# Side-chain changes in a minibinder against a STAS/SEC14 domain protein

The target was a STAS/SEC14 domain-containing protein from Xanthomonadaceae.

Target sequence: MIETLASPPHVAAYRFTGQLTGEDYDACIADLETRLARFPRIAVLSDLSDMQGVSLEAVGKDLRYAASKLGEFGRFARAAIVTDKRWLVAATEFAGHLLPNTEVRTFAQDGRALALAWAAELDPHAPAA

Starting binder: QSESERRLRAYVVEILKTFVRLLFRRRGGVSREEEERLDRKFDAARNAKSDDEMDRAFEDIKQ

All structures and binding effects below are model predictions, not experimental findings.

## 1. L8M and F19V

L8M and F19V, applied to the starting design, yielded a predicted binder equivalent to that baseline. In the binder's first helix, Met8 kept leucine's contacts with target Met51 and Trp87, exchanging Gly53 for Gln52 and Lys85. Binder Phe19 had reached target Phe73, Leu98 and Leu99, whereas valine only grazed Leu98, suggesting that the ring was dispensable or its loss offset.

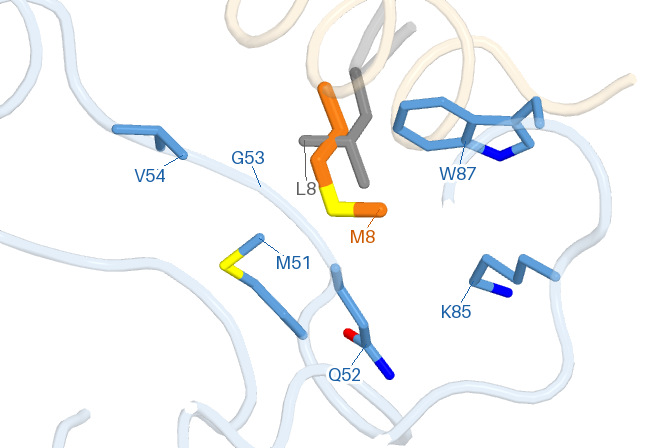
L8M near target Met51, Gln52, Lys85 and Trp87, with the old side chain gray, the new one orange and target residues blue. Only one of the repeated predictions is pictured each time, with dashes for its possible hydrogen bonds; the text goes by what most predictions agree on, which may be fewer bonds.

## 2. Y11H and I15V

The Y11H/I15V candidate was set against the baseline, and its predicted binding was indistinguishable. Binder Tyr11 had rested against target Leu56, while histidine only brushed Val54 and Leu56. The shorter binder Val15 kept target Val59 but lost Leu63. These first-helix trims were apparently tolerated, and the baseline stood.

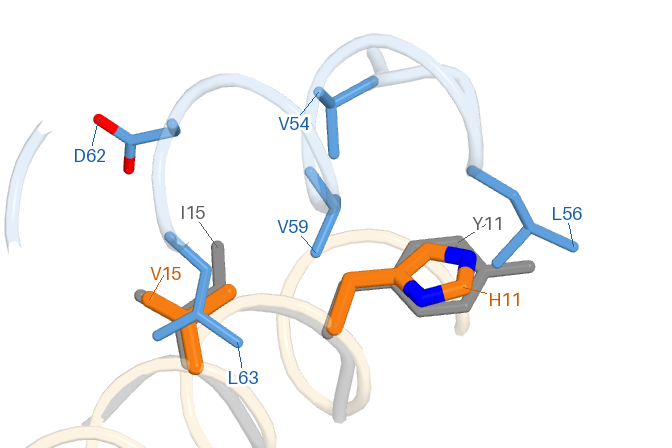
Y11H and I15V beside target Val54, Leu56, Val59 and Leu63.

## 3. F42M and F58L

With F42M and F58L, predicted affinity worsened. Binder Phe42, in the second helix, had touched target Phe94, and binder Phe58, in the third, had covered Ala90, Ala91 and Phe94. The candidate could not be placed reliably, but aliphatic side chains may have covered this patch less well than flat rings.

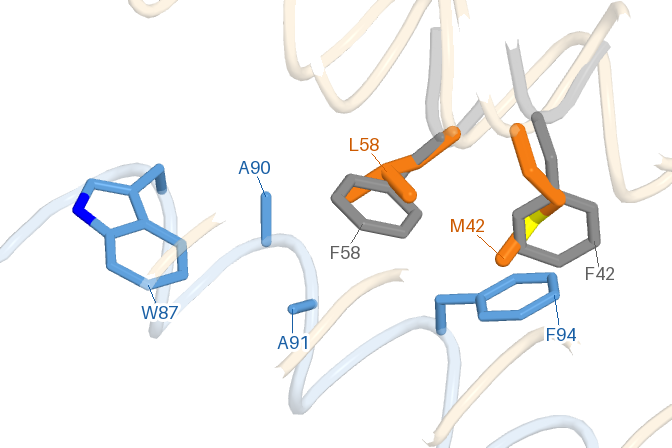
F58L and F42M with target Trp87, Ala90, Ala91 and Phe94.

## 4. F19Q and F58G

F19Q and F58G yielded a much looser predicted binder, with no dependable binding geometry. Glutamine put a polar amide where binder Phe19 had met target Phe73, Leu98 and Leu99. Glycine removed the binder ring covering target Ala90, Ala91 and Phe94, and may also have destabilized the third helix.

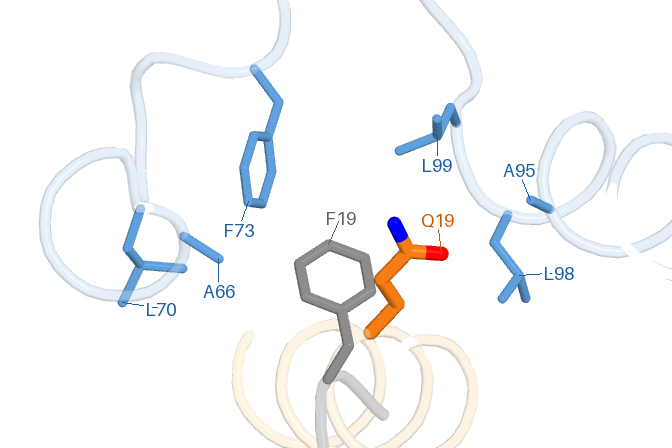
F19Q near target Phe73, Leu98 and Leu99.

## 5. L16R and R26E

Compared with the baseline, the L16R/R26E candidate's computed binding was far inferior, and its placement was uncertain. Binder Leu16 had lain against target Ala91 and Phe94, a nonpolar site where burying arginine would probably be costly. R26E reversed the charge of a binder residue touching target Leu70.

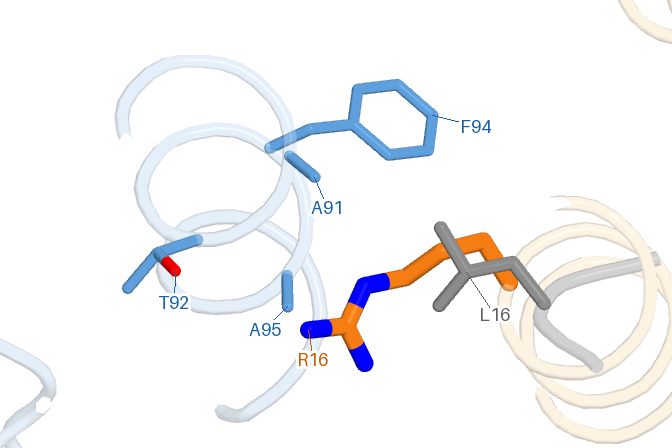
L16R beside target Ala91, Phe94 and Ala95.

## 6. R9I and I61E

After R9I and I61E, predicted affinity fell sharply, and no trustworthy complex emerged. Isoleucine lacked the long side chain that binder Arg9 had laid against target Trp87. Glutamate introduced a charge where binder Ile61 had touched target Phe94. Either could have disturbed packing around these aromatic residues.

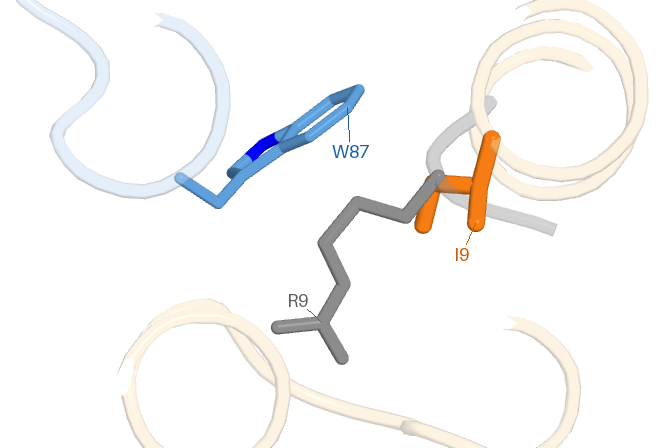
R9I next to target Trp87.

## 7. L16F and V20N

L16F and V20N yielded a looser predicted binder whose position was unresolved. Phenylalanine may have crowded the space that binder Leu16 filled beside target Ala91 and Phe94. Asparagine brought a polar group where binder Val20 had met target Phe94 and Leu98.

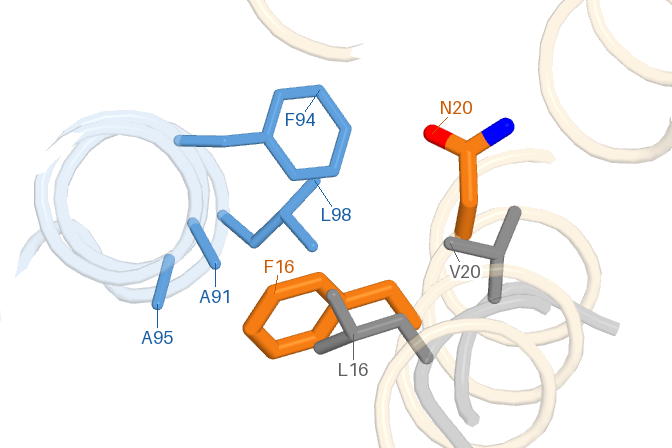
L16F and V20N with target Ala91, Phe94, Ala95 and Leu98.

## 8. L16F and L22Q

The modelled binding of the L16F/L22Q candidate was inferior to the baseline's, again without a reliable geometry. Glutamine replaced the nonpolar binder Leu22, which had touched target Ala67. A second loss involving L16F was consistent with crowding near target Ala91, although neither candidate isolated that change.

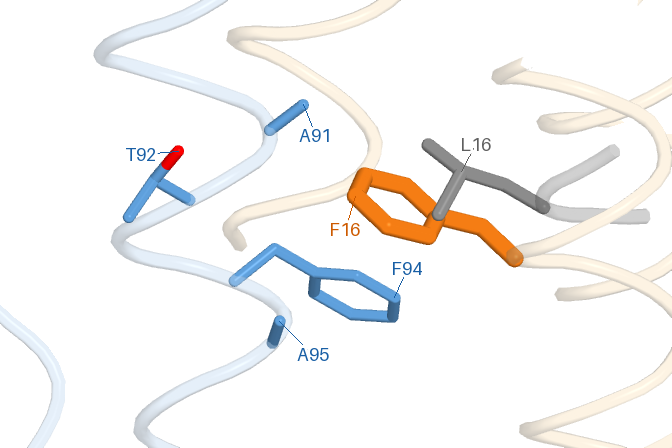
L16F near target Ala91, Thr92, Phe94 and Ala95.

## 9. V12S and R26K

With V12S and R26K, expected affinity declined, and the arrangement of the complex was uncertain. Serine offered less nonpolar surface than binder Val12 had presented to target Trp87. Lysine preserved the charge of binder Arg26, beside target Leu70, but lacked its broad guanidinium group.

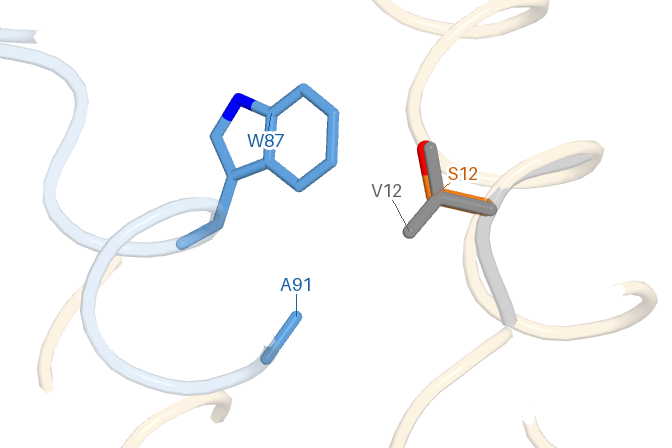
V12S beside target Trp87 and Ala91.

## 10. T18A and K62L

T18A and K62L yielded a predicted binder on a par with the baseline, which was kept. Binder Ala18 still touched target Leu63, and binder Leu62 met target Phe94 and His97 as lysine had. Neither the hydroxyl nor the charge appeared essential in this arrangement.

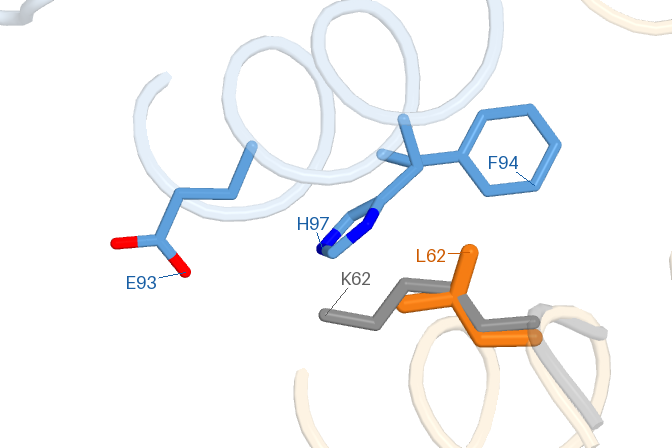
K62L with target Glu93, Phe94 and His97.

## 11. Y11H and L23D

Set against the baseline, the Y11H/L23D candidate showed far superior predicted binding and became the new baseline. The binder shifted on the target. Where binder Tyr11 had touched target Leu56, histidine lay against Val59, Asp62 and Leu63 and hydrogen-bonded to Asp62. Binder Asp23, like the leucine before it, contacted target Leu98.

Binder Ser4 gained hydrogen bonds to target Gln19 and the Val54 backbone, while binder Glu5 and Leu8 lost target Trp87 and binder Thr18 lost Leu63. The new polar bonds may have anchored the shifted helix. Because Y11H had brought no gain alongside I15V, it could not take sole credit, and Asp23's own contact did not explain the result.

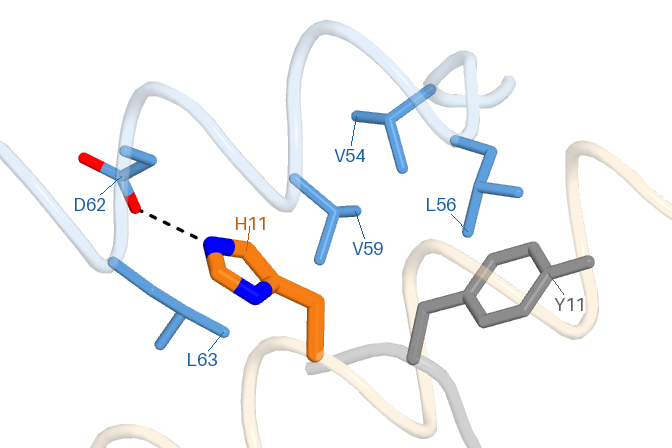
Y11H beside target Leu56, Val59, Asp62 and Leu63.

## 12. L8F and F19L

With L8F and F19L, predicted affinity improved, and both changes were carried forward. Binder Phe8 kept leucine's contacts with target Met51, Gly53 and Val54 and added Trp87 and Leu88, plausibly filling that hydrophobic site more fully. Binder Leu19 retained target Ala95 and Leu98 but gave up Leu99. Binder Arg26 lost its contacts with target Pro100 and the Leu98 backbone.

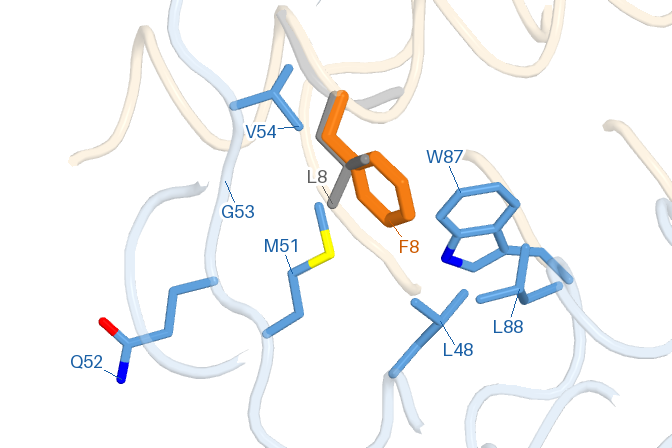
L8F among target Met51, Gly53, Val54, Trp87 and Leu88.

## 13. F42M and K62E

F42M and K62E yielded a looser predicted binder than the baseline. Since the shift, binder Lys62 had formed a salt bridge with target Glu93, and glutamate replaced this with a probably repulsive pairing of like charges. Binder Met42 still reached target Phe94, but neighboring binder Lys41 no longer did.

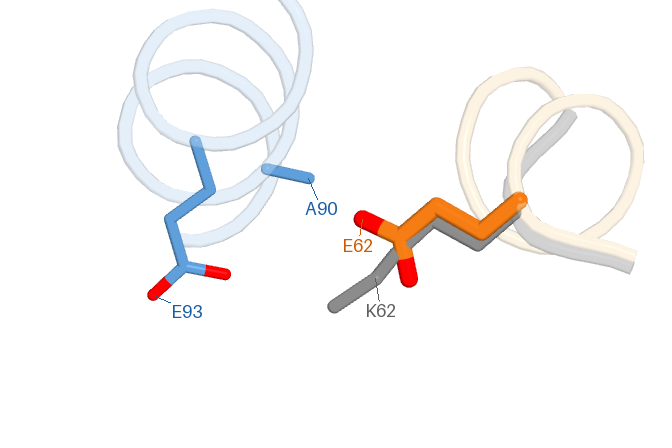
K62E near target Ala90 and Glu93.

## 14. F42A and D55E

The F42A/D55E candidate's computed binding was far inferior to the baseline's. Binder Ala42 had no stable target contact, and both it and binder Lys41 lost Phe94. Binder Glu55 kept aspartate's salt bridge to target Arg86 and touched Trp87, but lost the hydrogen bond to the Trp87 backbone. Binder Glu59 also approached the like-charged target Glu93. A new salt bridge from binder Asp52 to Arg86 evidently did not compensate.

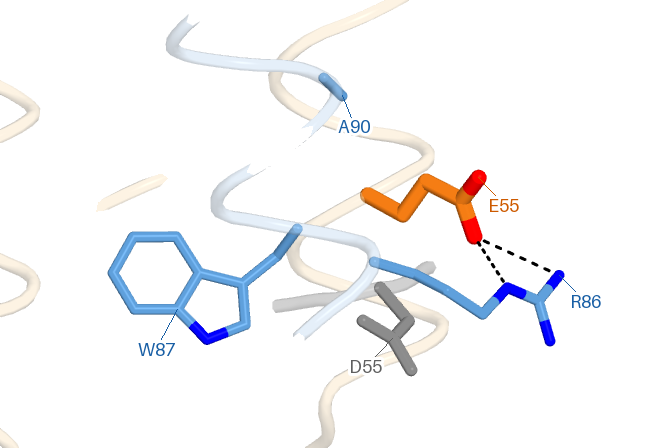
D55E with target Arg86, Trp87 and Ala90.

## 15. V20A and K62M

After V20A and K62M, predicted affinity rose, and this candidate became the baseline. Binder Met62 traded lysine's salt bridge to target Glu93 for packing against Ala90, Glu93 and Phe94. Binder Ala20 lost valine's contact with target Phe94 and only skimmed Leu98. Methionine's flexible nonpolar chain may have outweighed the losses, though its effect was not isolated.

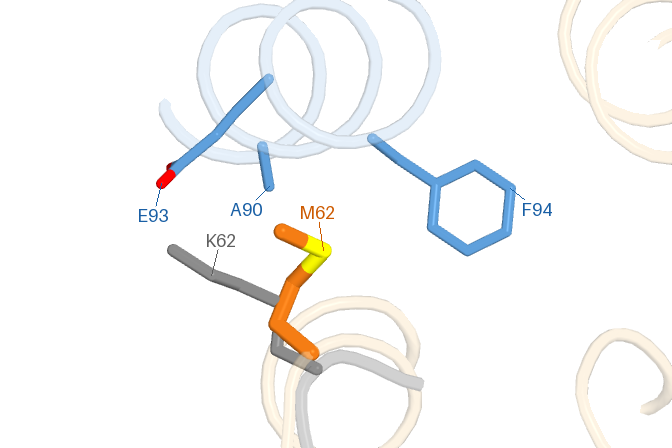
K62M beside target Ala90, Glu93 and Phe94.

## 16. L16P and R26V

L16P and R26V yielded a much looser predicted binder. Of binder Leu16's contacts with target Ala91, Phe94 and Ala95, proline kept only Phe94, and it probably distorted the first helix. Binder Arg26 had regained target Pro100 and its hydrogen bond to the Leu98 backbone in the baseline, and valine made neither contact. Binder Ser4 and Phe8 also lost contacts.

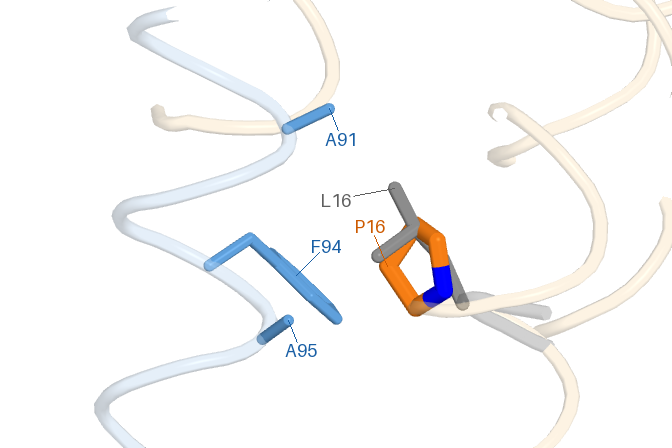
L16P near target Ala91, Phe94 and Ala95.

## Final design and target preferences

Candidate 15 was the best overall, carrying L8F, Y11H, F19L, V20A, L23D and K62M. It had a confidently modelled interface and was predicted to bind far better than the starting design.

Final binder: QSESERRFRAHVVEILKTLARLDFRRRGGVSREEEERLDRKFDAARNAKSDDEMDRAFEDIMQ

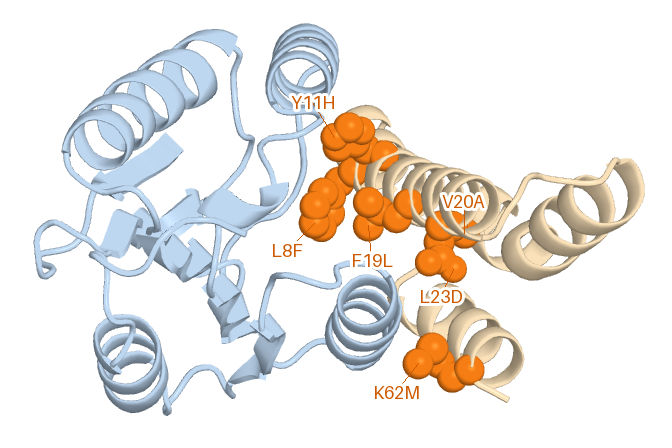
The whole final complex, with the target pale blue, the binder pale orange and side chains that differ from the start as orange spheres.

Because the changes came in pairs, preferences at single positions remained inferences. The predictions favored hydrophobic coverage of the target helix running from Trp87 to Leu98. Binder Phe8, Val12, Met54 and the long chain of Arg9 met Trp87, while binder Leu16, Phe42, Phe58, Ile61 and Met62 covered the Ala90 to Ala95 stretch. Moderate or small nonpolar side chains sufficed at binder positions 19 and 20.

Around this core, the predictions favored polar partners: binder Ser4 and Arg7 for the target Val54 backbone, His11 for target Asp62, and Arg26 for the target Leu98 backbone. Acidic binder residues 51, 55 and 59 suited target Lys85, the Trp87 backbone and Arg86, respectively. Binder Asp23 accompanied the largest gain, though its role was unexplained.

The predictions argued against replacing binder Leu16 with a charged, bulkier or helix-breaking residue, removing the rings at binder positions 42 and 58, and placing glutamate at binder position 61 or 62, near target Phe94 and Glu93.